Varying a minibinder against the protease Prp

The target is the ribosomal processing cysteine protease Prp from Negativicutes: MIRVEIVRNRAGAIESFCVTGHANTAPHGADIVCAGVSALTDSAVLGLERHLGRKLTLQAGSGLLSVKLAAPPDERTDAILETMLLGIKEIARLYPRIVRIVEHGR

The starting minibinder is: SDEDEDEDMDEDMDEDDGGNPYSEQKKEAFKAIKIIKKALKKAKKYAKKLEDNGASDDAVEAAEFAVERLKDDIKYFKKEAKKVLKELKDAMNQ

Predicted structure:
């Protein structure tokens, strides 16, 4: 099971996300789903860090990716992160036994 | 999509052939492409929605950057899928 946790501030803007878990024990197709989630999250990190120049608190390891904006979100980070989440939500709808999304307000 | 420029004949199995190792690999490759294409479709709609709703040019540009990233991911997965399927097909023709 891949768990995607989204943390939003009071305005509803995403300020951090965390991807945990492994699909290595799942049936055929789980590697594809993991690749899809990773592609979306890698593209978001590239967009935040290289394209927007935002500083991130980033932790990455086997079965863990944690990404937090160092400064408050803005319209540009919202555009990238909401786009990422829309893609992850589509994956979770197609493969609900493999990907689960949890959103938290602050 | 230009995947149909391949030879529409013995590769047109609708991913429902079942049981056959070649067919299972073909289904797996199509699932990866299908997932990312759905993500791209959603990303394009979101970028358009931002523009239509009067979001700043910078916000629209950021969303369009994310769309371009997904297009590159699709190209990569298509190339990998074609390689795997071609190698498997060649091996099975022994």
């Amino acid at each position: 099971m891949i768990r995607v946790e989204i943390v939003r501030n009071r305005a509803g803007a995403i300020e951090s996300f965390c991807v945990t878990g492994h699909a290595n024990t799942a049936p055929h197709g789980a590697d594809i789903v993991c690749a899809g989630v990773s592609a979306l999250t890698d593209s978001a990190v590239l967009g935040l860090e290289r394209h927007l120049g935002r500083k991130l608190t980033l932790q990455a390891g086997s079965g863990l990716l944690s990404v937090k904006l160092a400064a408050p979100p803005d319209e540009r980070t919202d555009a990238i992160l909401e786009t990422m989440l829309l893609g992850i939500k589509e994956i979770a709808r197609l493969y609900p036994r493999i990907v689960r999304i949890v959103e938290h307000g602050r | 999509s230009d995947e149909d420029e391949d030879e529409d004949m013995d590769e047109d199995m609708d991913e429902d052939d079942g049981g056959n190792p070649y067919s299972e690999q073909k289904k797996e490759a199509f699932k990866a492409i299908k997932i990312i294409k759905k993500a791209l479709k959603k990303a394009k709609k979101y970028a358009k929605k931002l523009e239509d709703n009067g979001a700043s040019d910078d916000a629209v540009e950021a969303a369009e950057f994310a769309v371009e990233r997904l297009k590159d991911d699709i190209k990569y997965f298509k190339k990998e899928a074609k390689k795997v399927l071609k190698e498997l097909k060649d091996a099975m023709n022994q």

All structures and outcomes here are computed rather than measured, with each effect judged by comparing predicted interfaces.

The first variant, K42F in the binder's first helix, is predicted to bind far worse. The lysine rests against target E90, and with phenylalanine the binder can no longer be placed reliably. A rigid, uncharged ring may be a poor neighbor for that acidic residue.

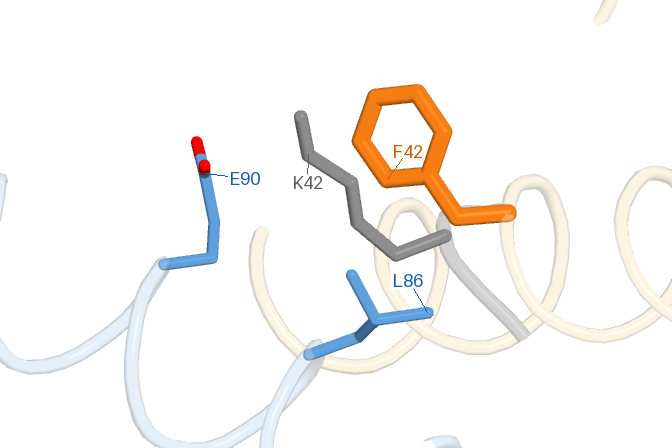
K42F near target L86 and E90, with the old side chain gray, the new one orange and target residues blue. Dashes in these pictures mark polar contacts in a single prediction; the text follows the consensus of the predictions, so the two can differ.

F65Q, in the second helix, is computed to be strongly unfavorable. The phenylalanine lies against target G47 and H51, and the glutamine variant has no dependable binding position. Glycine leaves an open patch on a helix, which a flat ring probably covers better than a polar amide.

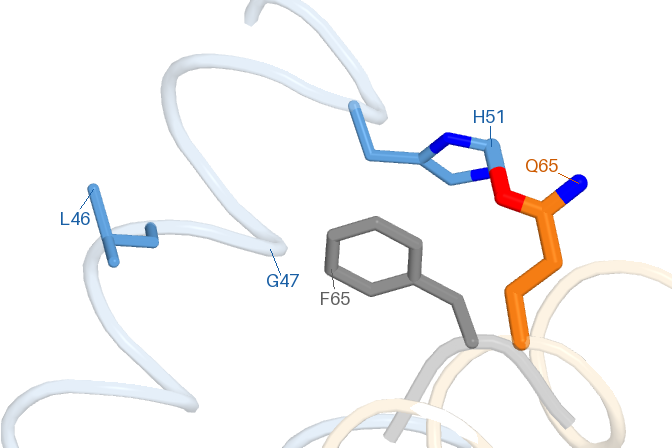
F65Q with target L46, G47 and H51.

A59N, near the start of the second helix, is a much poorer predicted binder. The alanine touches target E75, while asparagine leaves the docking uncertain. There may be little room here for more than a methyl group.

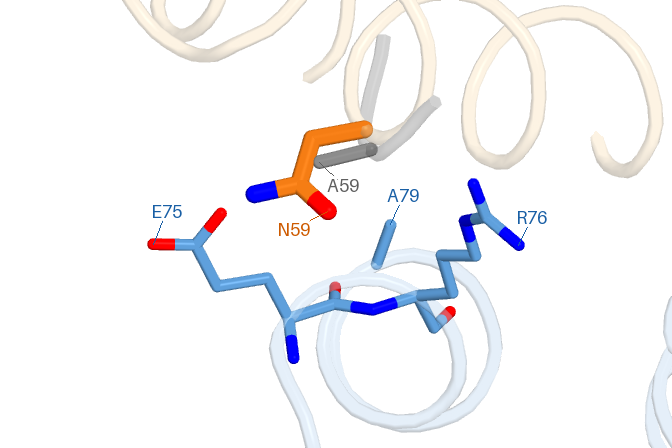
A59N beside target E75, R76 and A79.

One turn along, A62L is expected to be a far weaker binder. The alanine sits against target R76 and I80, and no convincing complex forms with leucine. The helices likely approach too closely for the extra bulk.

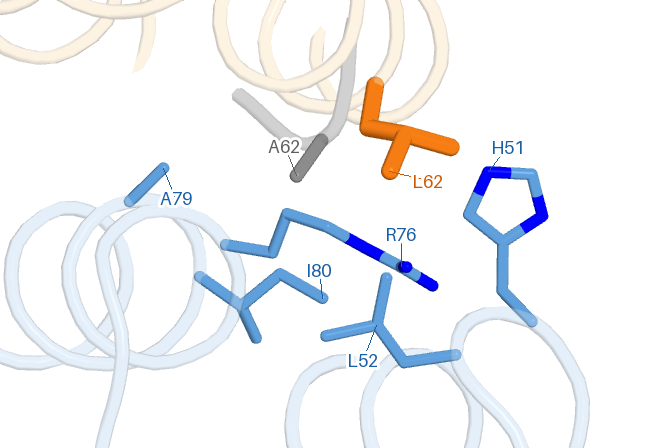
A62L overlaid on the earlier design's pose, with target H51, L52, R76, A79 and I80.

F77L, farther down the second helix, is predicted to bind better. Phenylalanine meets only target A35, whereas leucine reaches both A35 and G36, perhaps fitting these small residues more snugly. Binder Y46 loses its contact with target L86, and binder A62 loses target I80, but this becomes the best design so far.

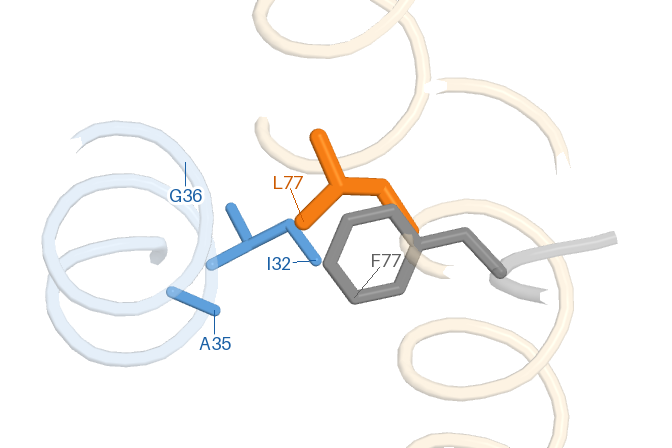
F77L with target I32, A35 and G36.

Adding A62W and D73V together is computed to be strongly unfavorable. Beforehand, binder A62 touches target R76, while binder D73 touches target A39 and hydrogen-bonds to S43. Afterward, the binder's placement is unreliable. Tryptophan may crowd the site as leucine seemed to, and valine's side chain cannot form that hydrogen bond, but the two effects cannot be separated.

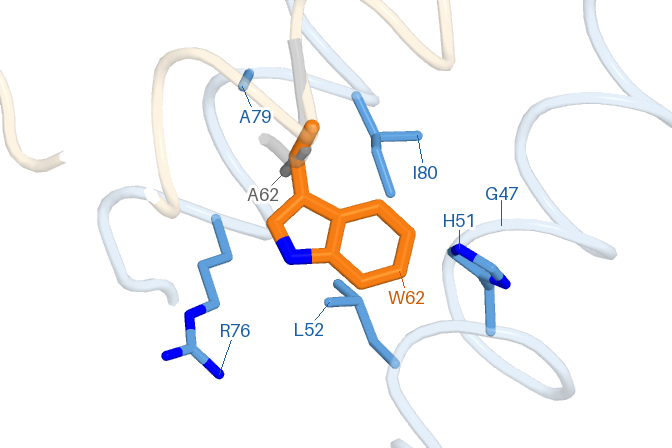
A62W among target G47, H51, L52, R76, A79 and I80.

K38H, in the first helix, is predicted to bind about as well as the best design so far. The lysine sits near the like charge of target R93, while histidine just grazes target E90. Elsewhere, binder Q25 hydrogen-bonds to the backbone of target G29, and binder A62 regains target I80. Easing the charge repulsion apparently gains little, and K38 stays.

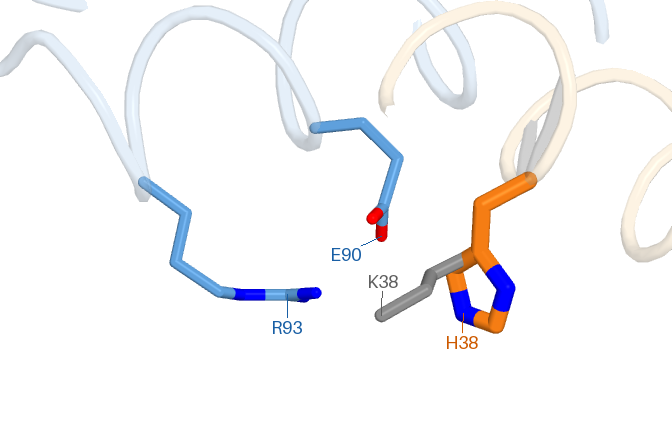
K38H near target E90 and R93.

F65D is expected to be a much weaker binder. The ring that covered target G47 and H51 is gone, and no trustworthy arrangement emerges. Aspartate is short and costly to bury, which plausibly makes it a poor substitute.

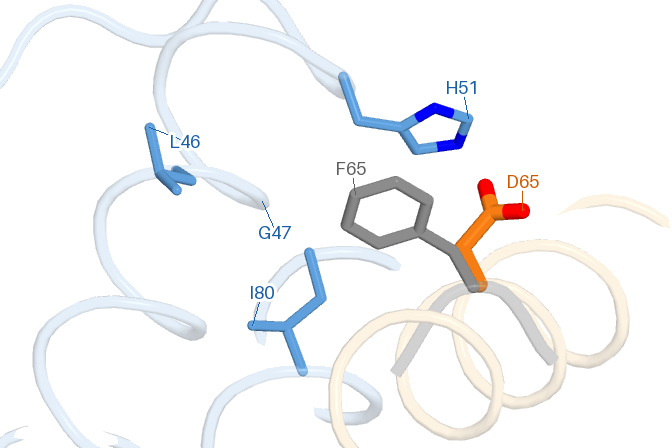
F65D with target L46, G47, H51 and I80.

At the same position, F65L is predicted to bind far worse. Leucine keeps the side chain hydrophobic, yet the docking again becomes uncertain. The patch at target G47 and H51 seems to need more than greasiness.

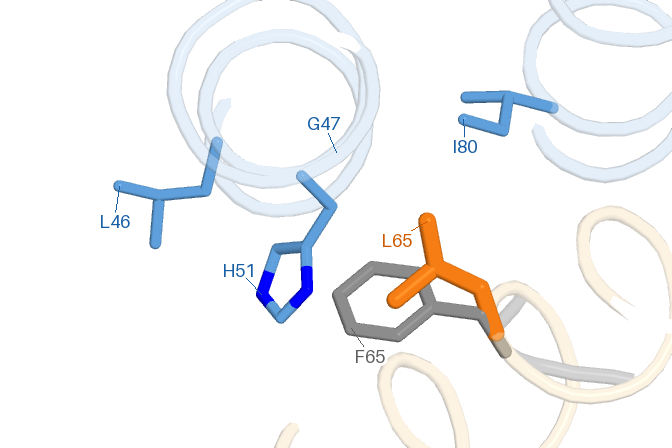
F65L beside target L46, G47, H51 and I80.

Y46E, in the first helix, is computed to be highly unfavorable. Tyrosine lies against target A79 and E82, whereas glutamate only brushes target L86. The change removes a broad packing surface, and its negative charge may also be unwelcome near E82.

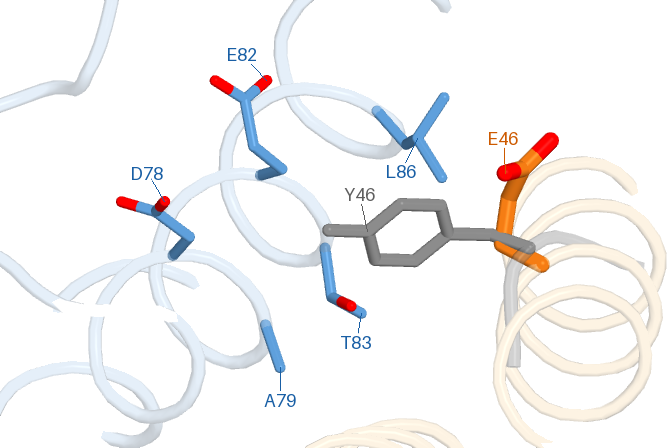
Y46E with target D78, A79, E82, T83 and L86.

F65I is a far poorer predicted binder. Isoleucine still touches target H51 but misses G47. Binder I36 picks up target L40, yet binder K42 loses target E90 and binder Y46 loses target A79 and E82. This suggests that the ring at 65 helps seat both helices.

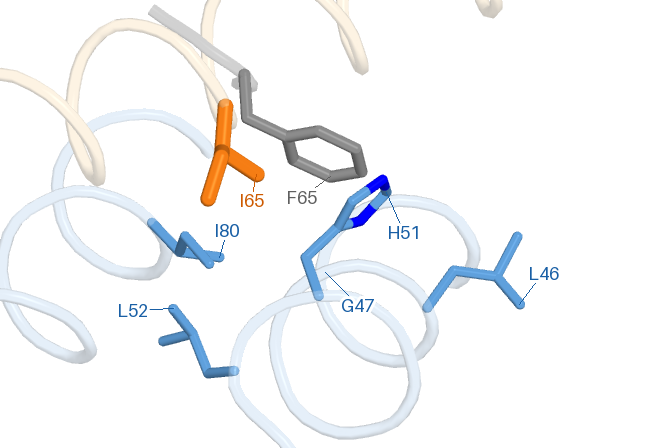
F65I among target L46, G47, H51, L52 and I80.

A32I, in the first helix, is expected to be a stronger binder. Alanine touches only the target's own I32, while isoleucine also reaches target G36 and I91, probably filling a hydrophobic space more fully. Binder K31 also gains target Y95, and binder K42 gains target L86. The change joins F77L in the best design so far.

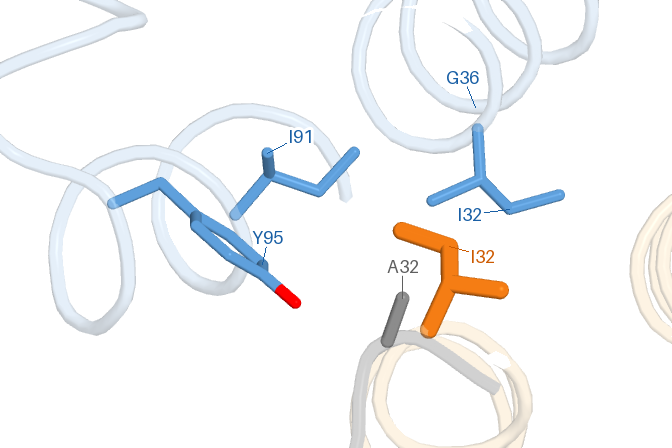
A32I with target I32, G36, I91 and Y95.

The first-helix pair Q25Y and I35A is computed to be favorable. Glutamine had no consistent partner, and tyrosine now lies against target A30 and I32. At binder position 35, isoleucine touched target E90, I91, L94 and Y95, of which alanine keeps only E90. Meanwhile, binder I32 gains target V33 and Y95, binder A39 gains target L86, and binder K31 loses target Y95. The new ring may add useful packing, or the smaller residue may let the helix settle. Neither change is tested alone, and both carry forward.

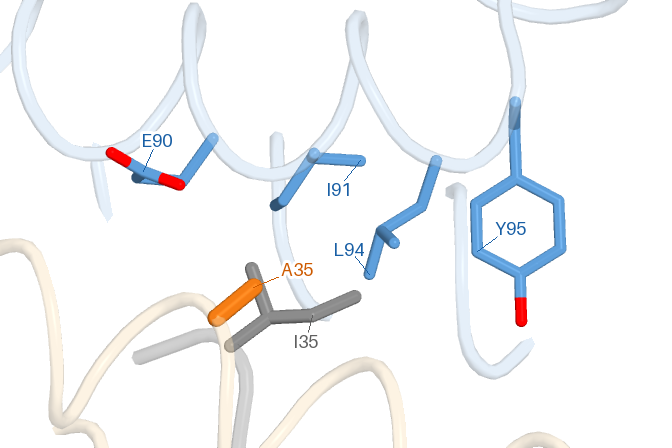
I35A near target E90, I91, L94 and Y95.

K42I leaves predicted binding about the same and is not kept. Isoleucine preserves the lysine's contact with target L86 but gives up its salt bridge to target E90, while binder K31 regains target Y95. The charge therefore looks dispensable in this design, and the earlier phenylalanine result may owe more to shape.

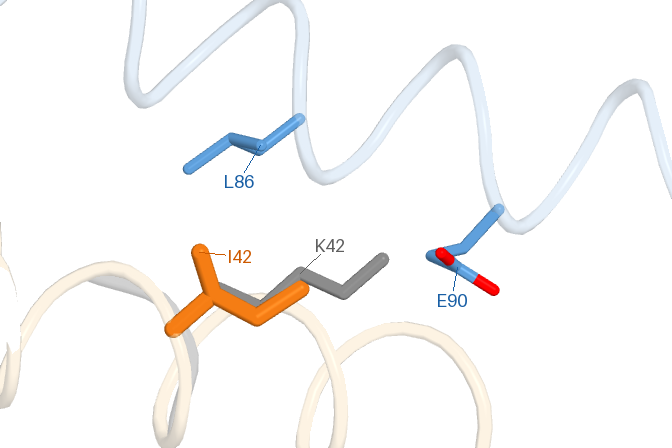
K42I beside target L86 and E90.

Together, D58E and E61N, early in the second helix, are computed to be roughly neutral. Either acid at 58 rests on target R76. Asparagine at 61 keeps the hydrogen bond to target H51 but loses the glutamate's packing against it, and binder K31 again meets target Y95. The main partners survive, which may explain the tie, and neither change is kept.

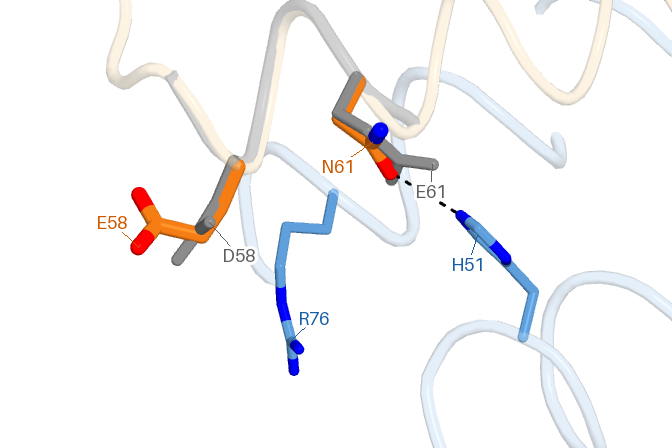
E61N and D58E with target H51 and R76.

D58Y is an equally good predicted binder, or nearly so, and is set aside. Tyrosine leans on target R76 as aspartate did, while binder Y25 loses target A30. This position does not appear to need a negative charge, even beside an arginine.

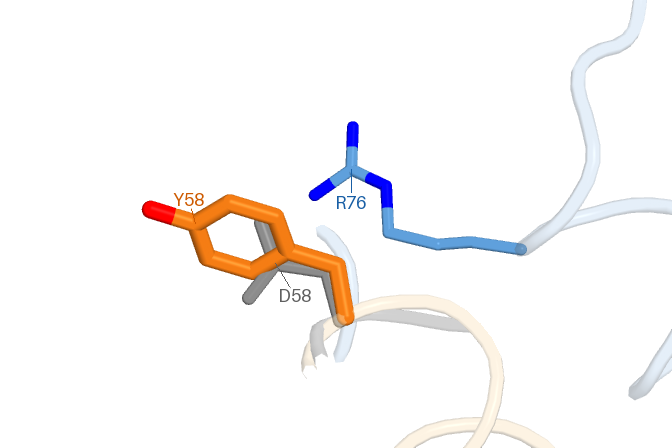
D58Y next to target R76.

Combining I32E with the loop change S56R makes little difference to predicted binding. Glutamate still touches target I32 and I91, loses Y95, and trades packing on V33 for a hydrogen bond to its backbone. Serine 56 only skimmed target E75, and arginine brings a like charge near target R76. Elsewhere, binder E28 gains a backbone hydrogen bond with target Y95, binder A35 gains target L94, and binder Y25 loses target A30. Glutamate's carbon stem and hydrogen bond may stand in for isoleucine, though the paired changes could mask each other. Neither is kept.

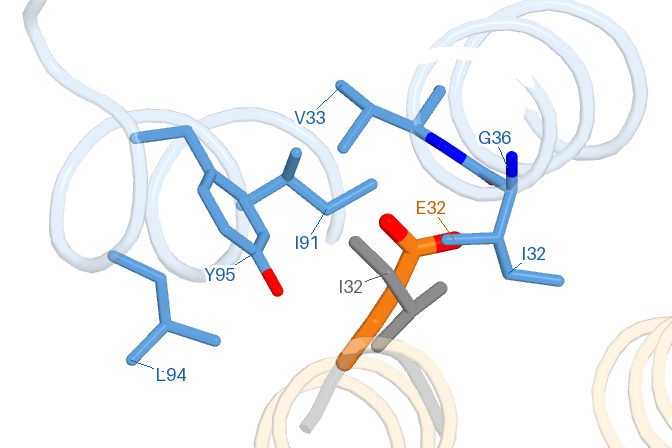
I32E among target I32, V33, G36, I91, L94 and Y95.

A66M, in the second helix, is computed to be about neutral and is not adopted. Alanine touches only target T83, while methionine also reaches target S43, A44, I80 and M84. Binder A62 gains target I80 and binder F65 gains target L46, but binder A39 loses target L86, and binder E61 loses both its packing and its hydrogen bond with target H51. The gains and losses may cancel.

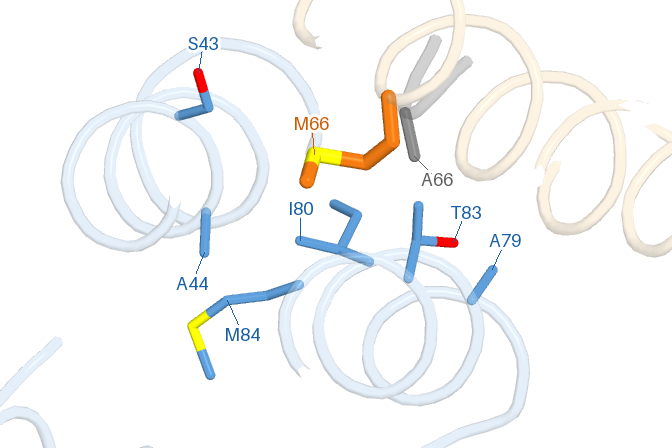
A66M with target S43, A44, A79, I80, T83 and M84.

The best design overall carries Q25Y, A32I, I35A and F77L, and is predicted to bind far better than the start, with a confidently modelled interface. Its sequence is: SDEDEDEDMDEDMDEDDGGNPYSEYKKEAFKIIKAIKKALKKAKKYAKKLEDNGASDDAVEAAEFAVERLKDDIKYLKKEAKKVLKELKDAMNQ

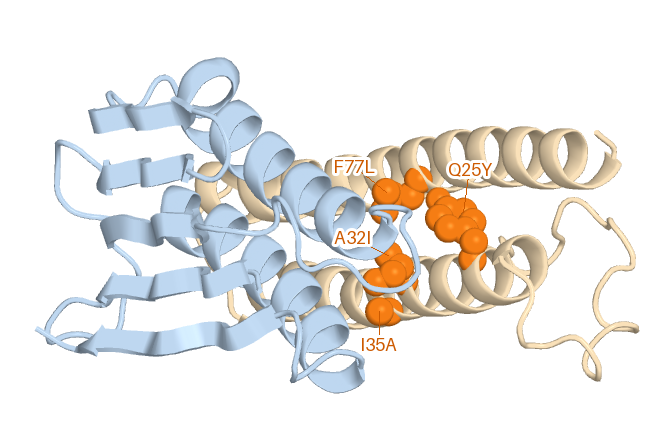
The final complex, with the target pale blue, the binder pale orange and side chains that differ from the start as orange spheres.

For this target, the predictions favor two binder helices with side chains sized to the surface beneath them. On the second helix, they favor phenylalanine at 65 over target G47 and H51, alanines at 59 and 62 against target E75 and R76, and leucine at 77 on target A35 and G36. Binder R69 and D73 hydrogen-bond to target S43, though neither is varied alone.

On the first helix, the predictions favor tyrosine at 46 against target A79 and a side chain at 32 long enough to reach target I32 and I91. They also favor tyrosine at 25 paired with alanine at 35. They disfavor polar or aliphatic replacements at binder position 65, larger residues at 59 or 62, glutamate at 46 and phenylalanine at 42. The other charge changes tried at 38, 42, 58 and 61, like extra bulk at 66, bring no clear predicted gain.